The target is a gammaproteobacterial arsenate reductase (glutaredoxin), and the binder is an antibody Fv. All structures and binding effects described here come from computation, not experiment.

Target: MWTIYYNGDCSKSRAAREFLISNGIEFTTVNYLEGMLTADDIQALYTLIGGDLDAMVRTGEDEFKVIEGSWHSLSAPEKFIFIAENPRVLQRPIVSNGKKAVIARPTADLIAALID

Starting design: VH: QVQLPESGPRLVKPSETLSLTCSVSGESISNDYFDWTWIRQHPGKGLEWIGNIDNDGDKDYSPSLKTRLTISIDTSKNQFYLRLNSATAADTAVYYCARFDTGPGGLKPGIVGFDVWGQGTTVTVSS VL: DIVMTQSPLSLPVTPGEPASISCRSSQSLEFSKGYTALDWYLQKPGQSPQLLIYLVSNRASGVPDRFSGSGSGTYFTLKISRVEAEDVGVYYCMQGLQDPLTFGQGTKVEIK

Co-folded model of the target and the binder:
């Protein structure tokens, strides 16, 4: 079951979607800015990515700048809650095949890691 | 033919802002598969990635420069920009703009690399 | 940060002879089977860098077939089968896998 965590205003999200379409992969789209991802959902993505929570945040967002000075002292559960409460800080796009996930940056070609 | 001429002052005083422009010609800067990039080369040293910006204004910065760095884009002028605040002698370098081609995607790999470079501009930070 | 280490840093060559440059990364650059985010660049004297090889082994447009790349995981090699005078300059490997994108220290190739 393939899923793309998608922001249509992001060129990397659009490129990742085109990668999936051009490879004939059926997928569901999560417009994560429109729907509420829970802290449990963020933890699940963290696990599927293989555990680099700092890679999952966009430190340039205004929401992140509020917490930037204390980010590295937060526990992992506290970081999951923060990202869930501030979805703009989530790095995107994220593509999952149900067993693994990748952040498709700088290139959509990184999605190939999910193809057997 | 795509070209990326860099422009801006060649001499910057310490503590002032280093400001450069990259003018993209031969192609629209508005492309989902390119990142517009600044790279610098210190005298007698290798290449250092500074950061990039895409046509949506989304940007990534080198952690070592992040606190002083602003990269911006103006798609109507087909240009992107570098500002580095609080310049020091350590910022003396040749500055390049470059196009990072992220590839078209799909099973066949595209180019994933800096396939077009500007000619470079030397910036000296000195009193 | 992924550290890229080149060897040798200086490579004097005789025209017509082969040359080889190695590059080692501090972690694997493979992002899928058969796809590895490793590039080679050449900076000729007084010029901007130019892309030679992308994704380990693919020659960029206009690059002569005497240039070849190989390797996997953390170890990569650029070979020039028969060095020509125009091949002098500094060669850089680069990882394109994660930010910050990082270059090797460079290998200066010069005619001895």
């Amino acid at each position: 079951m393939w899923t793309i965590y998608y922001n249509g205003d992001c060129s990397k999200s659009r490129a990742a979607r085109e990668f999936l379409i051009s490879n004939g992969i059926e997928f569901t789209t999560v417009n994560y800015l429109e729907g509420m991802l829970t802290a449990d959902d963020i933890q699940a993505l963290y696990t599927l990515i293989g555990g680099d929570l700092d890679a999952m945040v966009r430190t340039g967002e205004d929401e992140f700048k509020v917490i930037e000075g204390s980010w590295h002292s937060l526990s992992a559960p506290e970081k999951f809650i923060f990202i869930a409460e501030n979805p703009r800080v989530l790095q995107r796009p994220i593509v999952s095949n149900g067993k693994k996930a990748v952040i498709a940056r700088p290139t959509a070609d990184l999605i190939a890691a999910l193809i057997d | 033919q795509v070209q990326l001429p860099e422009s801006g002052p060649r001499l910057v005083k310490p503590s002032e802002t280093l400001s450069l422009t990259c003018s993209v010609s031969g192609e629209s800067i508005s492309n989902d598969y390119f990142d517009w990039t600044w790279i610098r080369q210190h005298p007698g040293k290798g290449l250092e990635w500074i950061g990039n910006i895409d046509n949506d204004g989304d940007k990534d910065y080198s952690p070592s420069l992040k606190t002083r760095l602003t990269i911006s884009i103006d798609t109507s002028k087909n240009q992107f920009y570098l500002r580095l605040n609080s310049a020091t002698a350590a910022d003396t370098a040749v500055y390049y703009c470059a196009r990072f081609d992220t590839g078209p995607g799909g099973l066949k790999p595209g180019i994933v690399g800096f396939d077009v470079w500007g000619q470079g501009t030397t910036v000296t930070v000195s009193s | 940060d992924i550290v890229m280490t080149q060897s040798p840093l200086s490579l004097p060559v005789t025209p017509g002879e082969p040359a080889s440059i190695s590059c080692r990364s501090s972690q694997s650059l493979e992002f899928s089977k058969g796809y590895t985010a490793l590039d080679w660049y050449l900076q000729k004297p007084g010029q901007s860098p130019q892309l030679l090889i992308y994704l380990v082994s693919n020659r960029a447009s206009g690059v002569p077939d005497r240039f070849s790349g190989s390797g996997s995981g953390t170890y990569f090699t650029l070979k020039i089968s028969r060095v020509e005078a125009e091949d002098v300059g500094v060669y850089y490997c680069m990882q394109g896998l994660q930010d910050p994108l990082t270059f090797g220290q460079g290998t200066k190739v010069e005619i001895k």

HC and LC mark the antibody's heavy and light chains, each numbered sequentially rather than by an antibody scheme. Residues without either prefix belong to the target.

The starting design sets HC aspartates against a basic patch. In CDR-H1, HC Asp32 pairs with Arg14 and HC Asp35 with Lys12. In CDR-H2, HC Asp54 and HC Asp56 hydrogen-bond to Ser11, while HC Asp58 pairs with Arg58, Arg92 and Arg105. CDR-H3 lies against Pro106, Thr107 and Asn23, and CDR-L1 rests on the helix spanning Asp109 to Ala113.

## Round 1: HC 58, LC 32 and LC 97

Versus the starting design, the variant with HC D58M, LC S32Y and LC L97A is predicted to be a much weaker binder. It has no reliable pose. Methionine cannot make HC Asp58's salt bridges, tyrosine adds bulk against Ala112 and Ala113, and alanine shortens a side chain that only grazed the target. Lost charge pairing is a plausible cause, though it is not isolated.

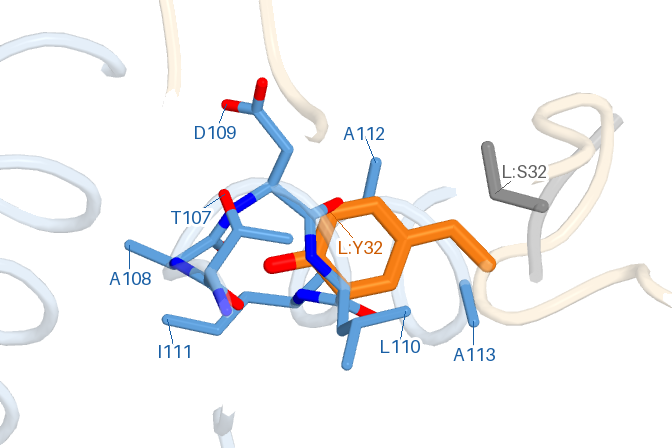
LC S32Y overlaid on the earlier pose near Ala112 and Ala113, with the old side chain gray, the new one orange and target residues blue. These views use one predicted model apiece and draw its polar contacts as dashes; the text counts only contacts that most of the models share.

## Round 2: HC 56, 104 and 112

As a result of HC D56S, P104S and V112I, predicted affinity is gained. HC Ser56 keeps a hydrogen bond to the Ser11 backbone but gives up the aspartate's salt bridge to Arg14, so that bridge appears dispensable. In CDR-H3, HC Ser104 now brushes Asp109, and HC Ile112 brushes Thr107 and Asp109, where neither predecessor had lasting contact. These light touches do not clearly explain the gain. All three substitutions enter the running best.

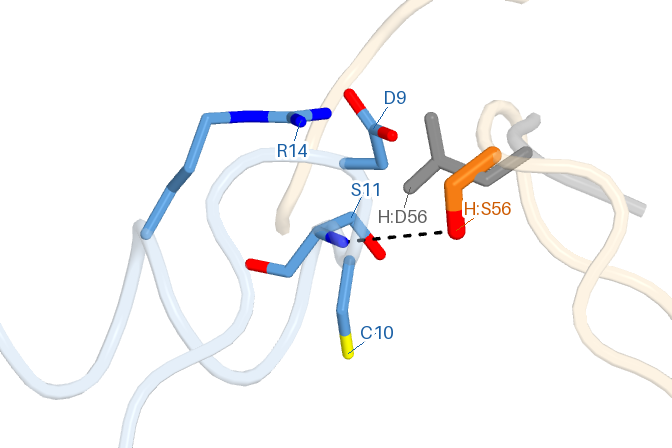
HC D56S beside Asp9, Cys10, Ser11 and Arg14.

## Round 3: HC 54 and 55

HC D54E with N55Q sends predicted binding sharply down from the running best, leaving no dependable pose. HC Asp54 bonded to Ser11 and paired with Lys12, while HC Asn55 skimmed Ser11 and Arg14. Both substitutions keep the functional group and add a methylene, which suggests that reach matters in this part of CDR-H2.

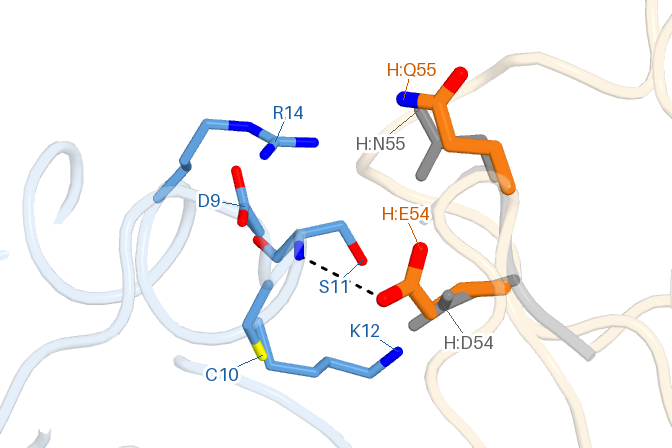
HC D54E and N55Q near Ser11, Lys12 and Arg14.

## Round 4: HC 32 and 56

HC D32Q with S56W seems, in the model, to diminish affinity greatly. No placement is convincing. Glutamine lacks the charge that paired HC Asp32 with Arg14, and tryptophan puts a large ring where serine bonded to the Ser11 backbone. Either could be responsible.

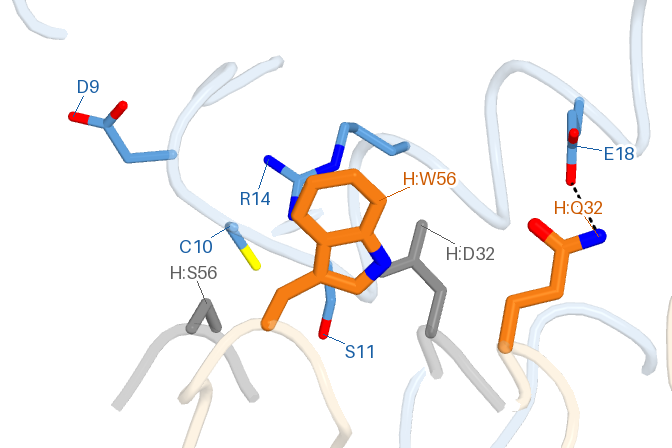
HC S56W and D32Q near Cys10, Ser11 and Arg14.

## Round 5: HC 107 and LC 32

Versus the running best, the HC L107F and LC S32T variant is expected to be the weaker binder. HC Leu107 packed against Asn23, whereas phenylalanine finds no lasting partner. LC Thr32 settles against Ala112, where serine only grazed Leu110 and Ala113. The lost CDR-H3 packing may outweigh that new contact.

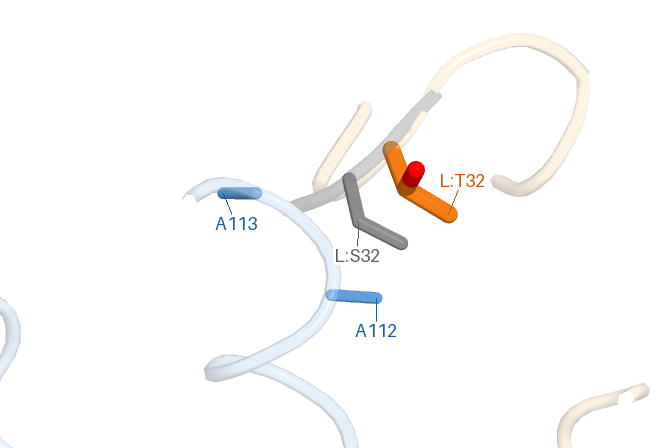
LC S32T by Ala112 and Ala113, with the old binder overlaid on the new pose.

## Round 6: HC 104 and 106

With HC S104D and G106A, much predicted affinity is lost, along with any clear pose. The aspartate brings negative charge close to Asp109. Alanine may also restrict the backbone shape that let HC Gly106 hydrogen-bond to that same residue.

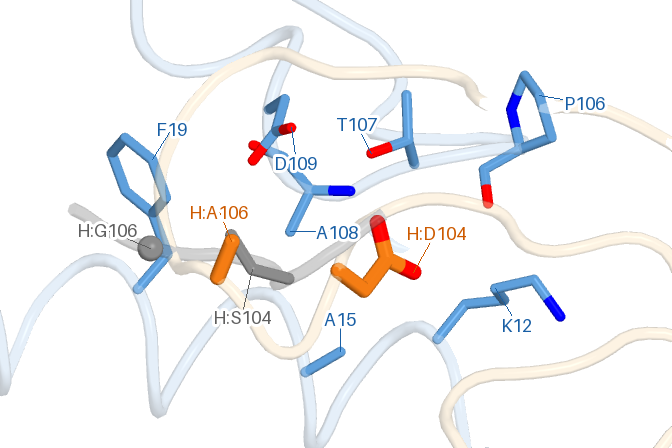
HC G106A and S104D overlaid on the earlier pose near Phe19, Ala108 and Asp109.

## Round 7: HC 32 and LC 31

HC D32S with LC F31L puts computed binding far below the running best. The complex cannot be modelled with confidence. Serine cannot form the salt bridge to Arg14, and leucine replaces the aromatic ring that lay against Leu110, so both a charged and a hydrophobic contact are at stake.

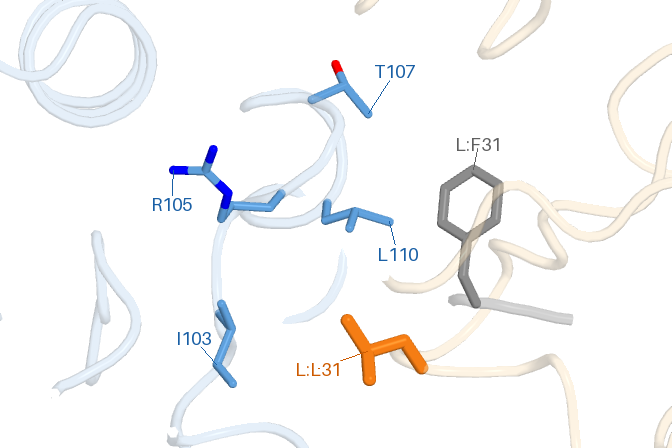
LC F31L near Arg105, Thr107 and Leu110.

## Round 8: HC 32 and 54

HC D32H with D54L appears to cut predicted affinity severely, and no credible pose emerges. The aspartates paired with Arg14 and Lys12, respectively. Histidine offers no negative charge, and leucine can neither pair with lysine nor hydrogen-bond to Ser11 through its side chain.

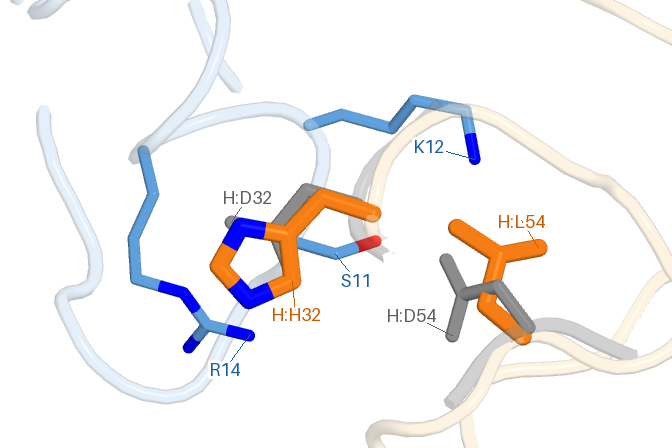
HC D32H and D54L overlaid on the earlier pose at Ser11, Lys12 and Arg14.

## Round 9: HC 102 and 104

Versus the running best, the HC T102L and S104G variant is predicted to be the stronger binder. HC Thr102 lay against Pro106 and Thr107. Leucine instead reaches Ser11 and Lys12, keeps the backbone hydrogen bond to Thr107 and adds one to Ala108. Where serine only brushed Asp109, HC Gly104 uses its backbone to bond with Asp109 and the Phe19 backbone, perhaps because glycine lets the loop sit closer.

Elsewhere, HC Asp60 gains a salt bridge to Lys12 and HC Asp35 a hydrogen bond to Ser11, while CDR-H1 loses packing against Ser11 and Ala15. Both substitutions are carried forward.

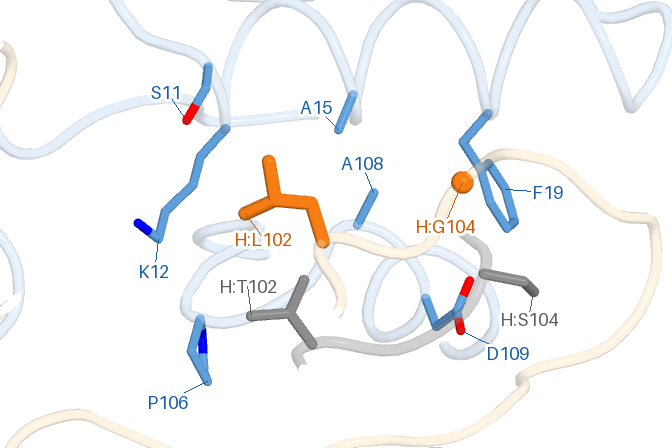
HC T102L and S104G among Ser11, Lys12, Phe19, Ala108 and Asp109.

## Round 10: HC 58, 60 and 107

As a result of HC D58L, D60E and L107N, predicted affinity falls steeply. The pose becomes uncertain. Leucine removes the charge facing Arg58 and Arg92, glutamate lengthens the side chain that paired with Lys12, Arg58 and Arg105, and asparagine replaces the leucine resting on Asn23. As in round 1, neutralizing HC 58 is one suspect.

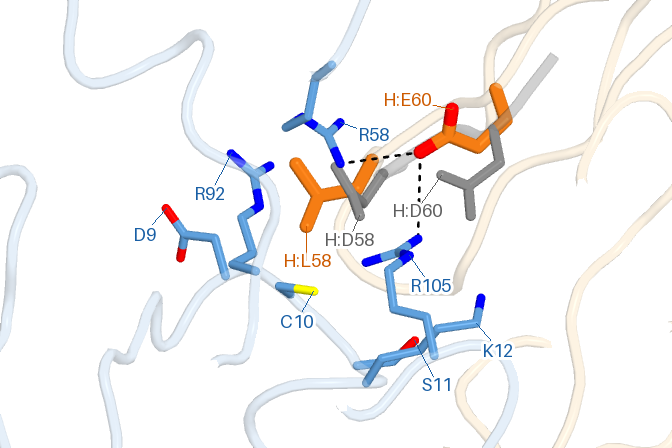
HC D58L and D60E facing Lys12, Arg58, Arg92 and Arg105.

## Round 11: HC 104 and 110

HC G104Y with G110E drives modelled binding far down, with no trustworthy pose. Both glycines bonded to Asp109 through their backbones. Tyrosine probably crowds this close approach, and glutamate could be repelled by Asp109.

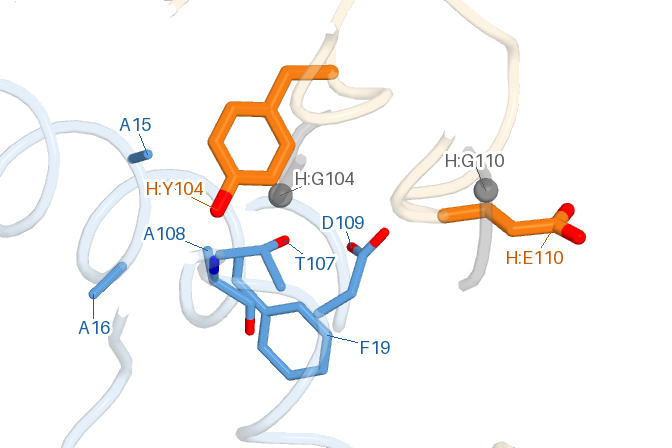
HC G104Y and G110E overlaid on the earlier pose near Phe19 and Asp109.

## Round 12: HC 32 and 54

HC D32P with D54A seems to diminish computed affinity heavily. The binder finds no well-defined placement. Proline forfeits the Arg14 salt bridge and constrains CDR-H1, while alanine cannot reproduce HC Asp54's hydrogen bonds to the side chain and backbone of Ser11.

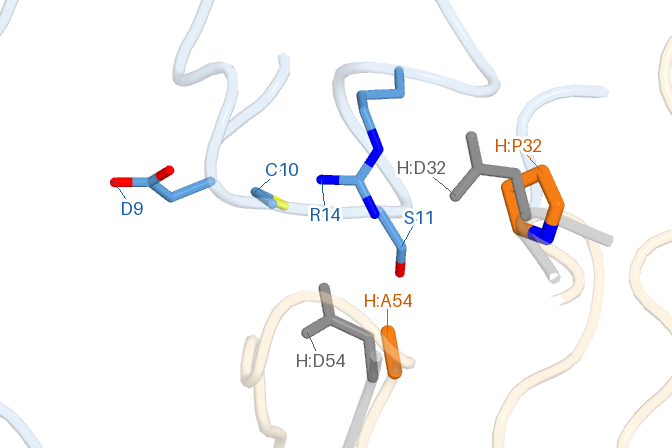
HC D54A and D32P overlaid on the earlier pose near Ser11 and Arg14.

## Round 13: LC 32 and 99

Versus the running best, the LC S32A and D99L variant is predicted to bind more strongly. LC Ala32 stays against Ala112, though serine's hydrogen bond to that backbone is gone. In CDR-L3, LC Leu99 packs against Pro106, which aspartate hardly reached. Nonpolar side chains plausibly suit these nonpolar partners, and both substitutions are kept.

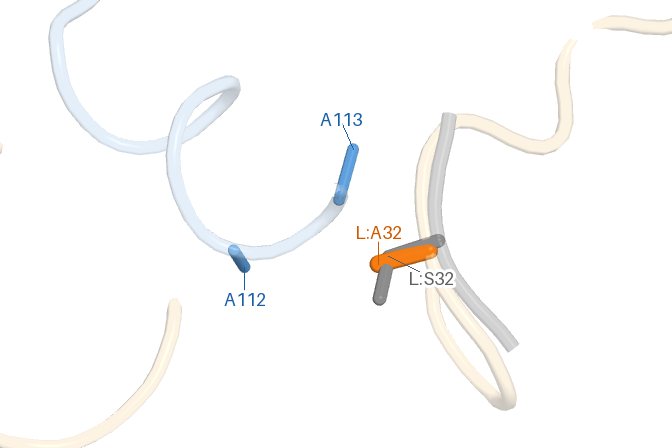
LC S32A beside Ala112 and Ala113.

## Round 14: HC 32 and 112

With HC D32S and I112V, predicted affinity is lost by a wide margin. HC Ser32 only skims Ser11 and Arg14, without a salt bridge. Valine still contacts Thr107, but CDR-H3 loosens elsewhere: HC Phe100 moves from Pro106 to Thr107, and backbone bonds from HC Leu102 to Thr107 and HC Gly104 to Asp109 disappear.

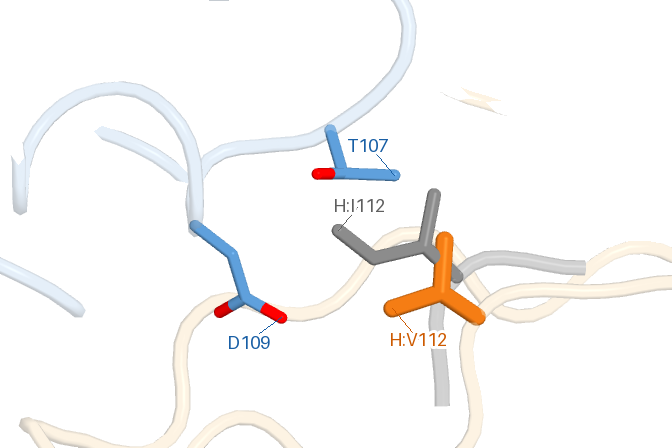
HC I112V beside Thr107 and Asp109.

## Round 15: HC 32 and LC 99

HC D32S with LC L99F leaves predicted binding far below the running best. Phenylalanine keeps the Pro106 contact and adds Lys12, but serine again loses the Arg14 salt bridge. HC D32S has now fared badly with three different partners, which implicates that bridge without isolating it.

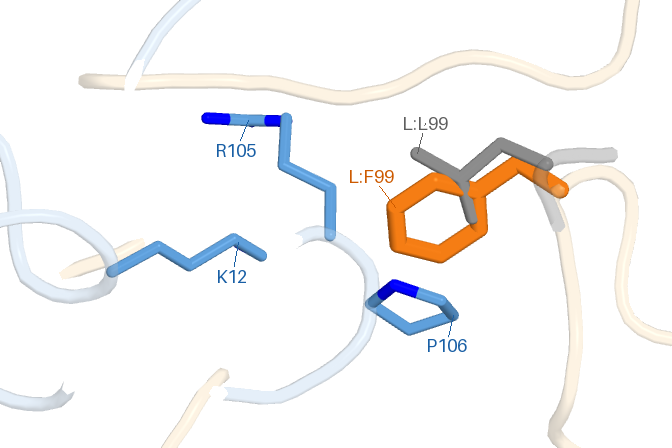
LC L99F near Lys12, Arg105 and Pro106.

## Round 16: HC 60 and LC 32

HC D60Q with LC A32F seems to reduce modelled affinity greatly. Glutamine loses the salt bridges to Lys12 and Arg105, and phenylalanine lies against Ala113 instead of Ala112. The pose shifts, restoring CDR-H1 packing but costing HC Asp35 and HC Asp54 contacts with Ser11. Lost charge, added bulk or both could drive the move.

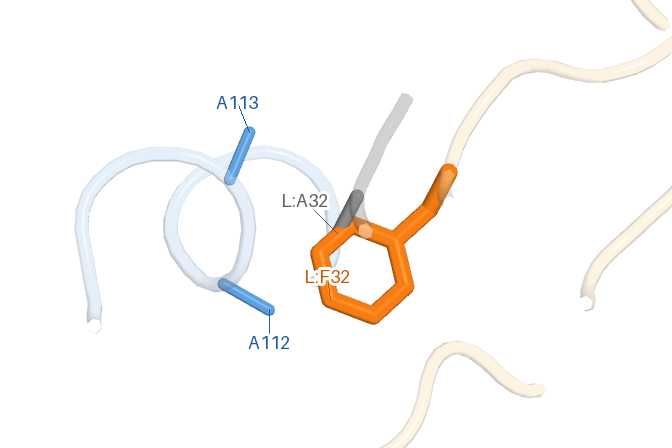
LC A32F beside Ala112 and Ala113.

## The final design and the target's preferences

The best design comes from round 13. It carries HC D56S, T102L, P104G and V112I with LC S32A and D99L, has a confidently modelled interface, and is predicted to bind far better than the start.

Final design: VH: QVQLPESGPRLVKPSETLSLTCSVSGESISNDYFDWTWIRQHPGKGLEWIGNIDNSGDKDYSPSLKTRLTISIDTSKNQFYLRLNSATAADTAVYYCARFDLGGGGLKPGIIGFDVWGQGTTVTVSS VL: DIVMTQSPLSLPVTPGEPASISCRSSQSLEFAKGYTALDWYLQKPGQSPQLLIYLVSNRASGVPDRFSGSGSGTYFTLKISRVEAEDVGVYYCMQGLQLPLTFGQGTKVEIK

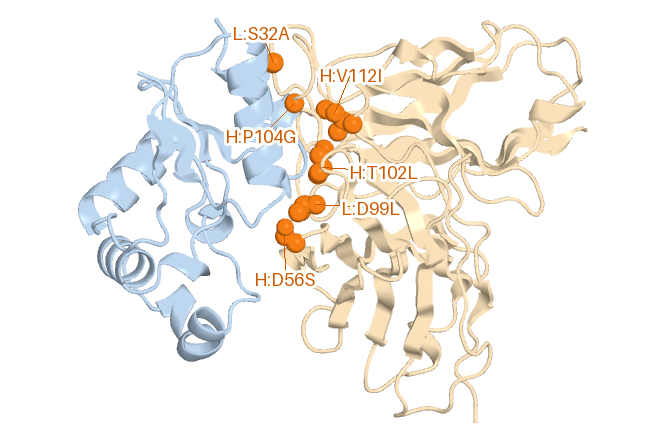
The final complex, with the target pale blue, the binder pale orange and side chains that differ from the start as orange spheres.

Every round combined substitutions, so preferences at single positions remain inferences. The predictions favor aspartates across the basic, polar patch: HC 32 for Arg14, HC 35 and HC 54 around Ser11 and Lys12, and HC 58 and HC 60 for Arg58, Arg92, Arg105 and Lys12. Every variant replacing HC Asp32, Asp54, Asp58 or Asp60 fares much worse, even with glutamate. HC 56, by contrast, accepts a small, neutral serine.

In CDR-H3, the predictions favor leucine at HC 102 and HC 107, and glycines at HC 104, 106 and 110 that let the backbone approach Asp109. Along Pro106 to Ala112, they favor nonpolar contacts from HC Phe100, HC Ile112, LC Phe31, LC Leu99 and a small LC Ala32. They argue against neutralizing or lengthening the key aspartates, placing acids beside Asp109, and putting large rings at HC 56, HC 104 or LC 32.